# A nanobody against a Nocardia MoaF-related protein

The surface this nanobody covers is mostly β-strand, with loops at its margins. It mixes leucine, alanine and glycine with charged arginine, glutamate and aspartate side chains. The target is a MoaF-related domain-containing protein from Nocardia, and the sequence shown may be one domain of it.

Target sequence: MTDAALPRPAAGWSARLYSTEERGSSMALRVFGSRFLAYMDDYVAALGYESEFRLTITVLEGADAGRRETVEIAMVELRPGLFFNTWRERCGTVVMQIADFPNGVVRAVFVPAGGEAVIRSGTLRLLGTDRDD

Starting nanobody: QVQLQESGGGLVQPGGSLRLSCAASGLISDKDYASWYRQAPGKERELVATTFLEIGRTQYADSVKGRFTISRDNAKNTVSLQMNSLKPEDTAVYYCNLIRFRGTRDDNYWGQGTQVTVSS

Predicted complex (target, then binder):
Amino acid sequence: MTDAALPRPAAGWSARLYSTEERGSSMALRVFGSRFLAYMDDYVAALGYESEFRLTITVLEGADAGRRETVEIAMVELRPGLFFNTWRERCGTVVMQIADFPNGVVRAVFVPAGGEAVIRSGTLRLLGTDRDD
Amino acid sequence: QVQLQESGGGLVQPGGSLRLSCAASGLISDKDYASWYRQAPGKERELVATTFLEIGRTQYADSVKGRFTISRDNAKNTVSLQMNSLKPEDTAVYYCNLIRFRGTRDDNYWGQGTQVTVSS
Repeated sequence: MTDAALPRPAAGWSARLYSTEERGSSMALRVFGSRFLAYMDDYVAALGYESEFRLTITVLEGADAGRRETVEIAMVELRPGLFFNTWRERCGTVVMQIADFPNGVVRAVFVPAGGEAVIRSGTLRLLGTDRDD
Repeated sequence: QVQLQESGGGLVQPGGSLRLSCAASGLISDKDYASWYRQAPGKERELVATTFLEIGRTQYADSVKGRFTISRDNAKNTVSLQMNSLKPEDTAVYYCNLIRFRGTRDDNYWGQGTQVTVSS
């Protein structure tokens, strides 16, 4: 290993479970291999975190309803269940997202190509998860 | 695979009503995000109404709120759109859409559309 090398996830990273609270009950939560419904200020999207490198976005409500695309995502876990994520959408928009999956809270900065950054806040709700590999 | 077929379109006078139906070739579940879109000539397709029963969410475009009602008939495996107080600006081809969530992936199904024309 080198001093510049980042820690690599352990084998079975996609199966990592996080504890979460919902109405006073503790629940198991899995981020990779799961899809979340994101309720943002002015739109609703389904976010499928297929792996630490692949995100599928399906816009369900808002100006771009019907749009579906898969992007390369960079995900950095800042602490258990709290992520700083970035990706570029086909339209050129760069997204920087802070996602707190156990608490179901999200904030993101959208930087359109040639436009001003827009900050959106919202919640995340687990829709479903892939079966274990 | 799910195939969708819309029906119930036609010509109607302003103020009239129509009920659109979307028949699915397979079972529709609460995990399906069901929607109606419309596209007028020369315009982009727009969301009209959507329902997602797993979380009890139903939403409407502002232009149709209070006049249109999306519903589902589980016995008939259909999604419907009741359109009341129709206006000329509601003239469009209406499309049924179903998004089926499977883990981190989704399947996106579209019908072929049904024409609604509102004119005197």

All structures and binding outcomes here are computed predictions, with no affinity measurements behind them. Residues are numbered sequentially along each chain, not by an antibody scheme.

In the starting model, the binder's CDR3 loop lies across the target's Arg35 and reaches Arg68 and Asp130. CDR2 meets target Leu37, Tyr39, Glu61, Arg125 and Leu127, while CDR1 and the framework touch the stretch from Leu60 to Gly66. Every mutation is in the binder, and each variant is made from, and compared with, the best design so far.

## F101I

F101I ranks worse than the starting design. The binder's Phe101, in CDR3, rests against the target's Arg35, Ala46, Leu60 and Leu127, and with isoleucine there the complex can no longer be modelled with confidence. Isoleucine is also hydrophobic, but it is smaller and branches near the backbone, so it probably cannot span this patch as a flat ring does.

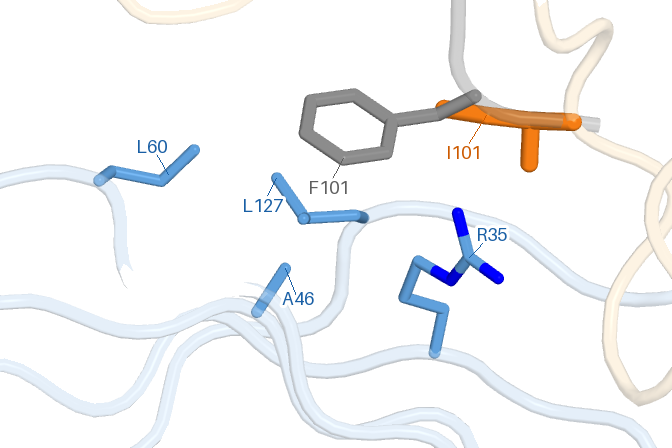
F101I beside target Arg35, Ala46, Leu60 and Leu127, with the old side chain gray, the new one orange and target residues blue. Only one of the repeated predictions is pictured each time, with dashes for its possible hydrogen bonds; the text follows the consensus of the predictions, so the two can differ.

## Q59K/F101E

Q59K/F101E is predicted to bind far more weakly. The binder's Gln59, in CDR2, lies against target Glu61, where lysine could in principle pair with the acid. Glutamate at 101, however, brings a charge to a largely nonpolar patch. That is a plausible cost, though no reliable pose emerges and the two effects cannot be separated.

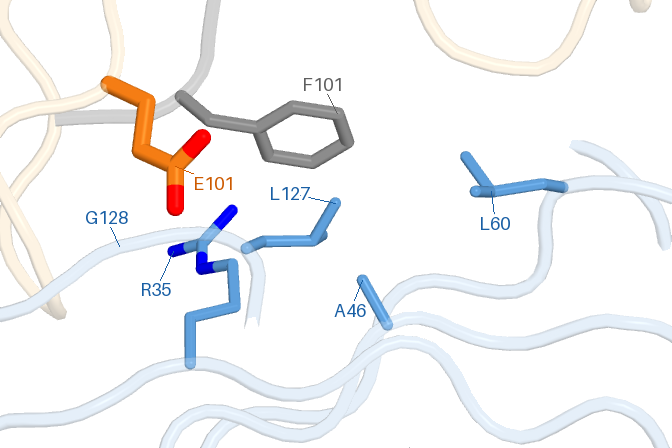
F101E with target Arg35, Ala46, Leu60, Leu127 and Gly128.

## I99A/T104D

With I99A/T104D in CDR3, predicted binding is greatly reduced. The binder's Ile99 only grazes target Thr58 and Leu60. Its Thr104 is much more engaged, fitting against target Gly33, Ser34, Gly48, Glu50 and Asp130 and hydrogen-bonding to Arg35 and Asp130. The variant's placement is uncertain, but an aspartate between two target acids may be repelled, and alanine may give the loop less support.

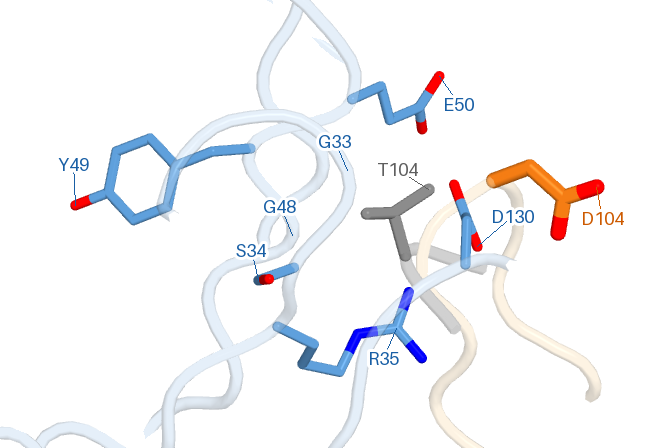
T104D laid onto the earlier pose, near target Gly33, Ser34, Arg35, Gly48, Glu50 and Asp130.

## R57I/T104D

R57I/T104D ranks far worse. In CDR2, the binder's Arg57 leans on target Tyr39 and forms a salt bridge with Glu61, which isoleucine cannot make. The model finds no dependable arrangement for the pair. Aspartate at 104 is shared with the previous variant, which makes it a suspect, but neither variant isolates it.

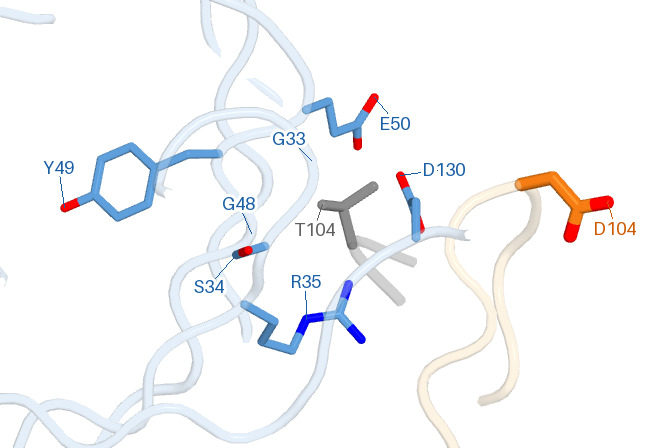
T104D on the earlier pose, among target Gly33, Arg35, Tyr49, Glu50 and Asp130.

## Y33M/R57Y

Y33M/R57Y is predicted to diminish binding sharply. The binder's Tyr33, in CDR1, covers target Leu60 and hydrogen-bonds to Glu61. The pair of mutations thus removes both that hydroxyl and the Arg57 charge facing the same glutamate. Their joint loss may matter, as may the fit of a rigid ring at 57, but the modelled complex is too uncertain to tell.

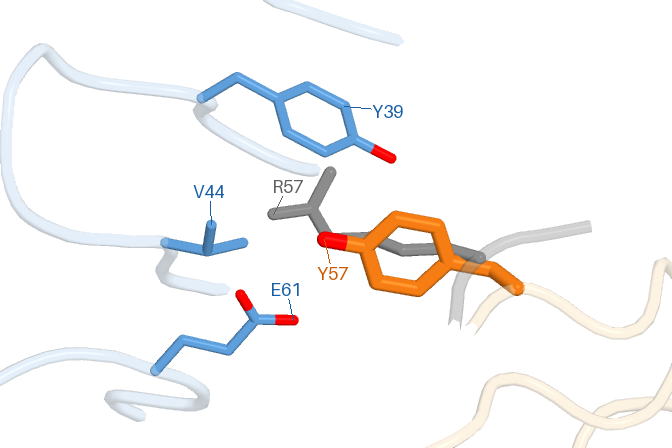
R57Y laid onto the earlier pose, with target Tyr39, Val44 and Glu61.

## R57P/F101I

R57P/F101I is predicted to bind far more weakly and yields no trustworthy pose. Proline gives up the salt bridge to target Glu61 and constrains the CDR2 backbone, while isoleucine again removes the ring from Leu60 and Leu127. The drop exceeds that of F101I alone, suggesting that proline adds a penalty of its own.

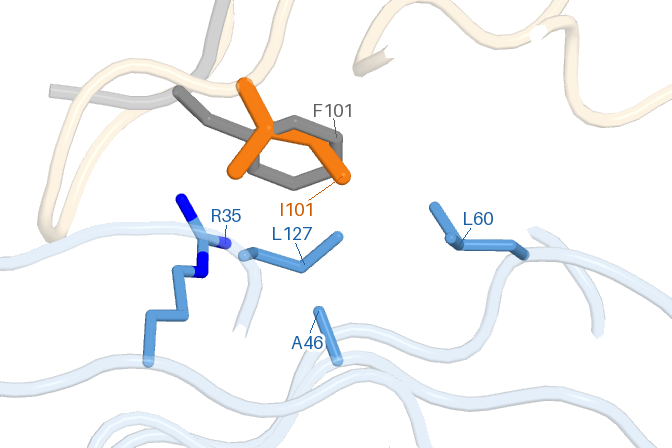
F101I facing target Arg35, Ala46, Leu60 and Leu127.

## E54W

E54W is predicted to boost binding greatly and becomes the best design so far. The binder's Glu54, in CDR2, only brushes target Leu127, whereas tryptophan lies against both Leu127 and Arg125. A broad indole can cover a leucine and the flank of an arginine, which may explain the gain.

Other contacts shift too. The binder's Lys31 gains a hydrogen bond to the target's Leu127 backbone, its Phe52 reaches Leu60, and its Arg57 settles against Glu61. Binder Tyr33 loses its bond to Glu61, and framework Tyr37 leaves target Ala65 and Gly66.

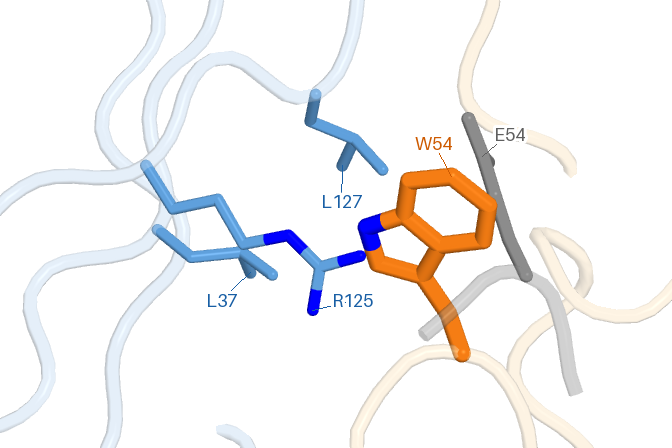
E54W with target Leu37, Arg125 and Leu127.

## Y33F/Q59L

Y33F/Q59L ranks far worse than the E54W design. In that design, the binder's Tyr33 hydrogen-bonds to the backbone of target Leu60, and its Gln59 to the backbone of Gly62. Both replacements keep similar bulk but lack the polar groups. No confident model results, and a reasonable inference is that this stretch of target backbone favors polar partners.

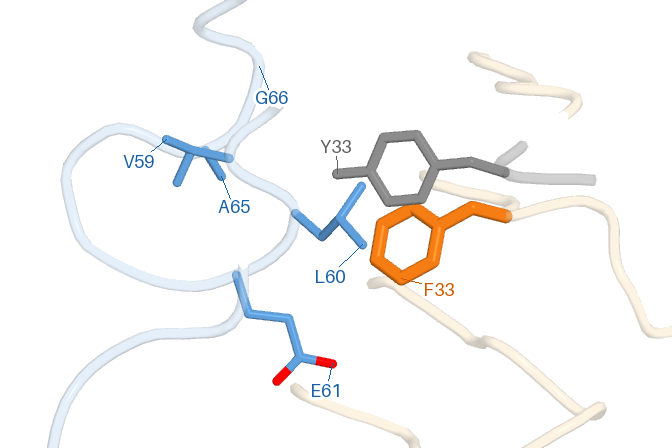
Y33F near target Val59, Leu60, Glu61, Ala65 and Gly66.

## F101Y/G103A

For F101Y/G103A, predicted binding is much reduced, and the binder's position is unresolved. Tyrosine keeps the ring at 101 but adds a hydroxyl to a patch that now includes target Thr58. The binder's Gly103 bonds through its backbone to target Arg35, and alanine narrows the conformations open to it. Either small addition could disturb a close fit.

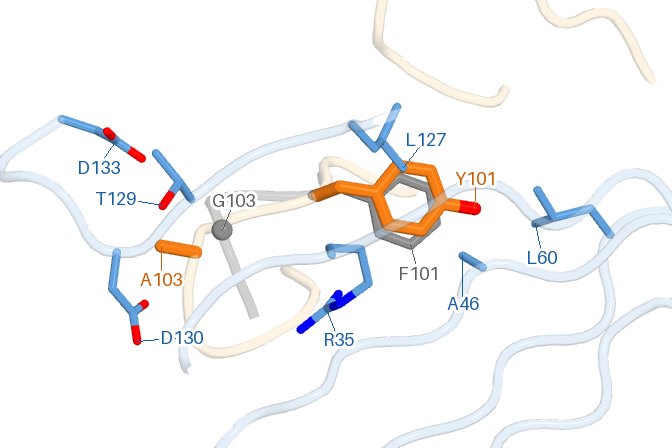
F101Y/G103A with target Arg35, Ala46, Leu60, Leu127, Thr129, Asp130 and Asp133.

## R57M/N108D

R57M/N108D is predicted to bind more tightly, and both mutations are carried forward with E54W. The binder's Met57 gives up arginine's hydrogen bond to target Tyr39 and salt bridge to Glu61, and instead nestles against Leu60 and Glu61. In CDR3, Asn108 has no steady partner, but Asp108 forms a salt bridge with target Arg68.

Flexible nonpolar packing and a new charge pair could each contribute. Whatever their shares, the salt bridge at 57 is dispensable in this setting.

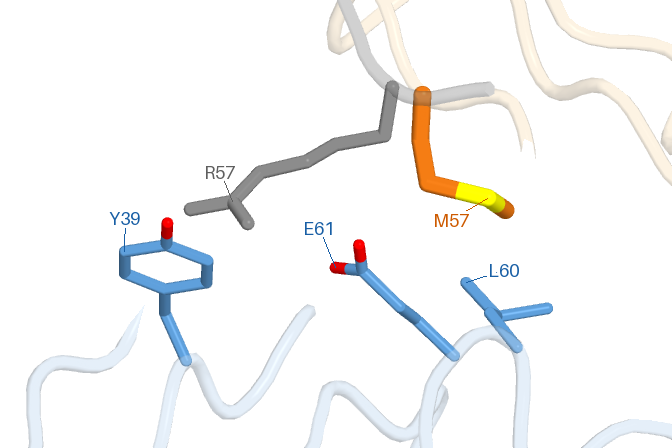
R57M beside target Tyr39, Leu60 and Glu61.

## T104E

T104E ranks worse. Threonine's close fit and hydrogen bonds give way to glancing contacts with target Arg35, Glu50 and Asp130. The binder's Arg102 gains a salt bridge to target Asp133 and its Asp106 gains packing on Arg35, while its Lys31 loses packing on Leu127. Glutamate is probably too long and too negative for this acid-flanked niche, a reading consistent with both T104D variants.

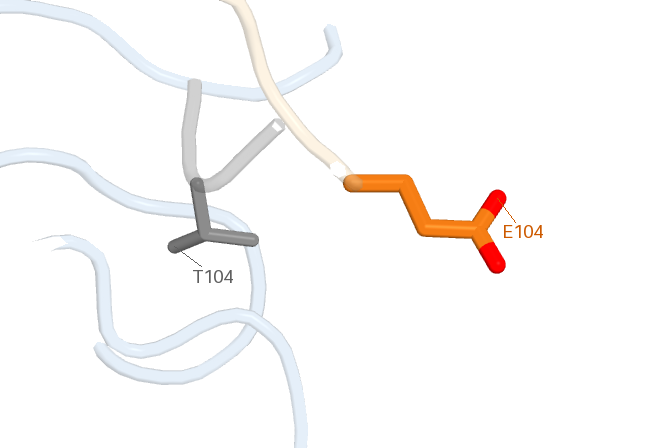
T104E, with the old binder laid onto the new pose and no target residue close enough to be drawn.

## W54E/D106Q

W54E/D106Q improves predicted binding and becomes the best design so far, keeping Met57 and Asp108. The binder's position 54 returns to glutamate, giving up tryptophan's contact with target Leu37, but it now forms a salt bridge with Arg125 and packs against Leu127. In CDR3, Asp106's salt bridges to target Arg35 and Arg68 are replaced by Gln106's hydrogen bonds to Arg35 and Thr58.

Target Arg68 gains hydrogen bonds from the binder's Tyr37 and Asn97 and packing from its Ile99, while binder Phe52 leaves Leu37. With Asp108 present, a second acid at Arg68 may be unnecessary. Neither mutation is tested alone here, so the result does not show that glutamate is preferable to tryptophan at 54.

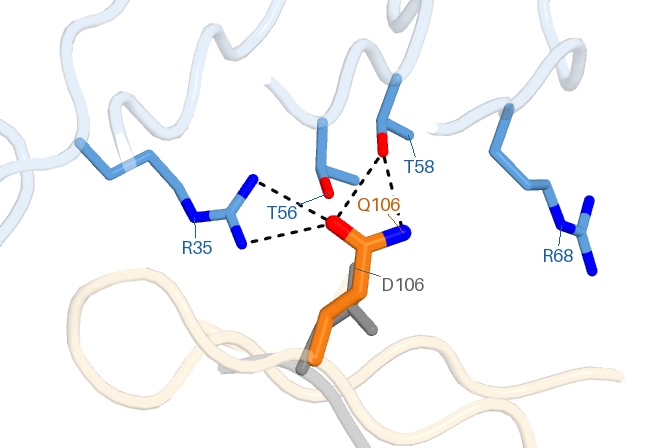
D106Q with target Arg35, Thr56, Thr58 and Arg68.

## G103Y

G103Y is predicted to bind far more weakly. Where the binder's Gly103 makes a backbone hydrogen bond to target Arg35, tyrosine reaches Arg30, Gly33 and Arg131 and bonds to Arg30, Asp130 and Asp132. Its neighbors rearrange: binder Arg102 engages target Arg35 and Asp133, Phe101 leaves Thr58, and Thr104 leaves Gly33 and bonds to Asp132.

The many new contacts do not explain the loss. Possibly the loop needs glycine's flexibility to sit well, which would also fit F101Y/G103A.

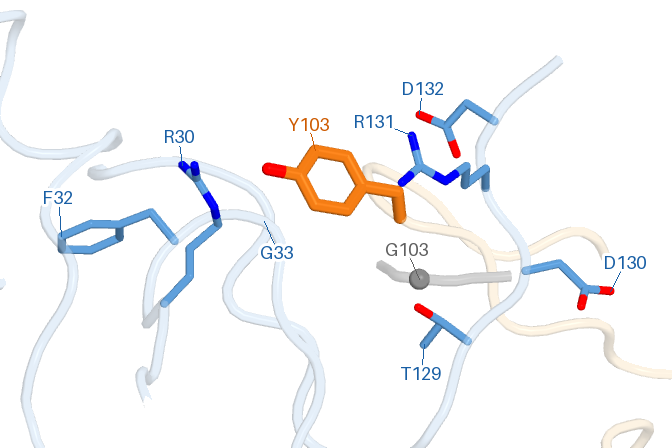
G103Y among target Arg30, Gly33, Asp130, Arg131 and Asp132.

## I99E/F101V

I99E/F101V ranks far worse, with no well-defined complex. The binder's Ile99 now touches target Arg68, so glutamate might offer a charge pair, but it would share that arginine with Asp108. Valine at 101 has even less surface than isoleucine for target Leu60 and Leu127. Lost nonpolar packing at either position could account for the drop.

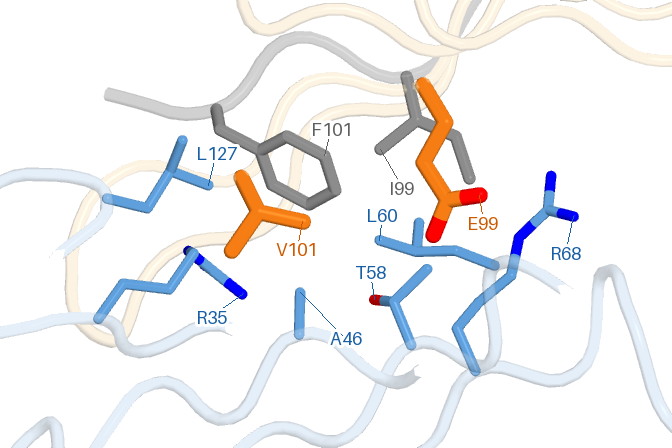
I99E/F101V laid onto the earlier pose, with target Arg35, Ala46, Thr58, Leu60, Arg68 and Leu127.

## F101G

F101G is predicted to diminish binding severely, and the model cannot place the binder reliably. Glycine leaves no side chain to meet target Arg35, Ala46, Thr58, Leu60 and Leu127, and it may also loosen the loop. As a single mutation, it supports the inference from F101I that the phenyl ring anchors CDR3.

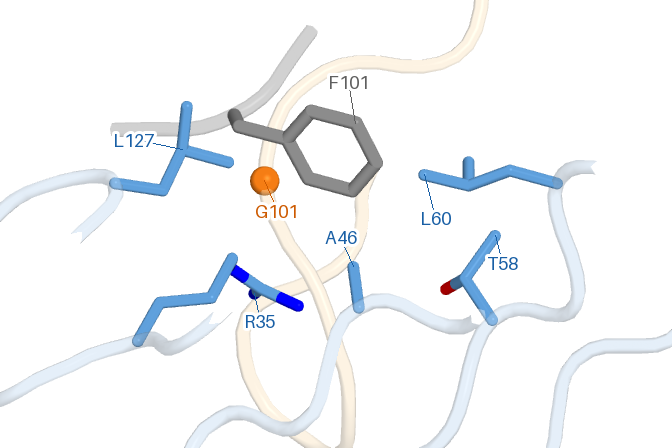
F101G on the earlier pose, facing target Arg35, Ala46, Thr58, Leu60 and Leu127.

## Y33L

With Y33L, predicted binding is reduced. Leucine still touches target Leu60 but cannot make tyrosine's hydrogen bond to its backbone. The binder's Phe52 and Ile55 gain contact with target Leu37, while its Phe101 slips off Leu60. Tyrosine therefore seems both to supply a polar bond and to help seat its neighbors.

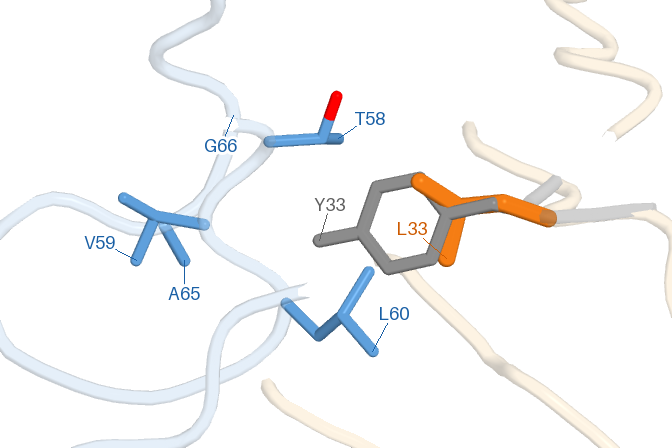
Y33L near target Thr58, Val59, Leu60, Ala65 and Gly66.

## Y33R/M57Y

Y33R/M57Y is predicted to bind far more weakly. Both mutated binder residues lie against target Leu60 in the best design so far. Arginine at 33 can donate hydrogen bonds but brings a charge to that leucine, and tyrosine at 57 is bulkier and stiffer than methionine. With no credible pose, either remains a possible cause.

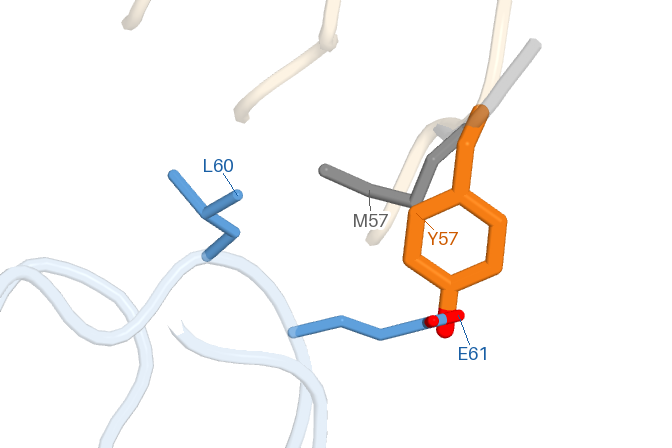
M57Y laid onto the earlier pose, beside target Leu60 and Glu61.

## N97D/I99Y

N97D/I99Y ranks far worse, and its binding geometry is uncertain. The binder's Asn97 hydrogen-bonds to target Arg68, and its Ile99 packs against the same residue. Aspartate adds another negative charge to a site already served by Asp108, while tyrosine may crowd it. The pair does not reveal which matters more.

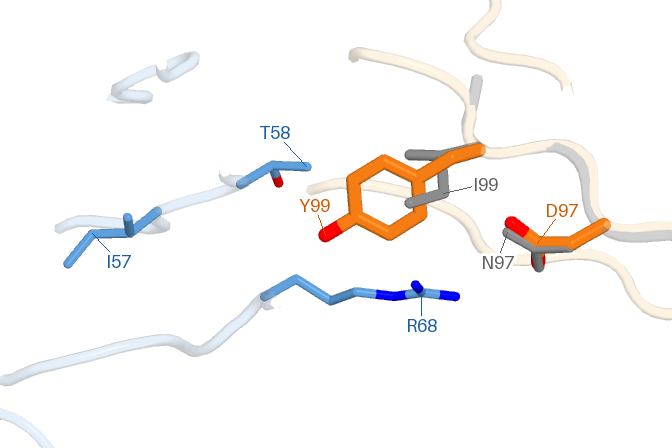
N97D/I99Y on the earlier pose, with target Ile57, Thr58 and Arg68.

## The resulting design

The best design overall carries R57M/D106Q/N108D, with position 54 back at its original glutamate. It ranks far better than the start, and its interface is predicted with confidence.

Final nanobody: QVQLQESGGGLVQPGGSLRLSCAASGLISDKDYASWYRQAPGKERELVATTFLEIGMTQYADSVKGRFTISRDNAKNTVSLQMNSLKPEDTAVYYCNLIRFRGTRQDDYWGQGTQVTVSS

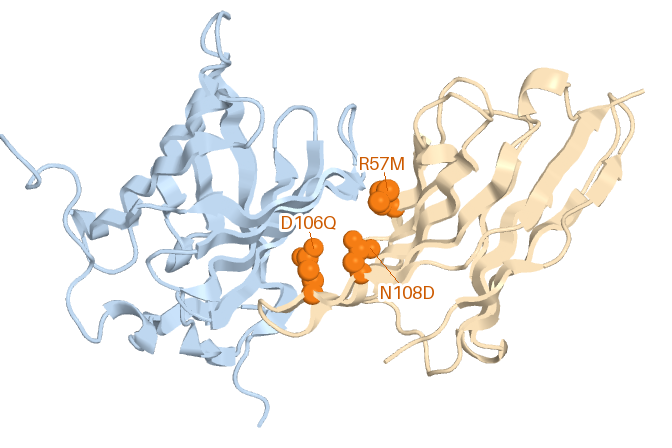
The whole final complex, with the target pale blue, the binder pale orange and side chains that differ from the start as orange spheres.

## What this target wants from a binder

The predictions favor a phenyl ring at binder position 101, covering target Ala46, Leu60 and Leu127 beside Arg35. They favor glycine at 103 and a small, neutral threonine at 104, where the loop's backbone bonds to target Arg35 and Asp130. Tyrosine at 33 supplies both packing and a hydrogen bond at target Leu60. Single mutations support each of these four preferences.

The evidence for the surrounding positions comes mostly from paired mutations. The favored combination has flexible methionine at binder position 57 and polar glutamine at 59 and 106. It meets target Arg68 with one acid, binder Asp108, supported by neutral Tyr37, Asn97 and Ile99. Position 54 can engage target Arg125 and Leu127 through either tryptophan or glutamate, depending on the rest of the design.

The predictions argue against shrinking the side chain at 101, adding bulk at 103, placing an acid at 104 or giving up Tyr33. They also argue against choosing a mutation only because it adds contacts, since these may come at the expense of the existing fit.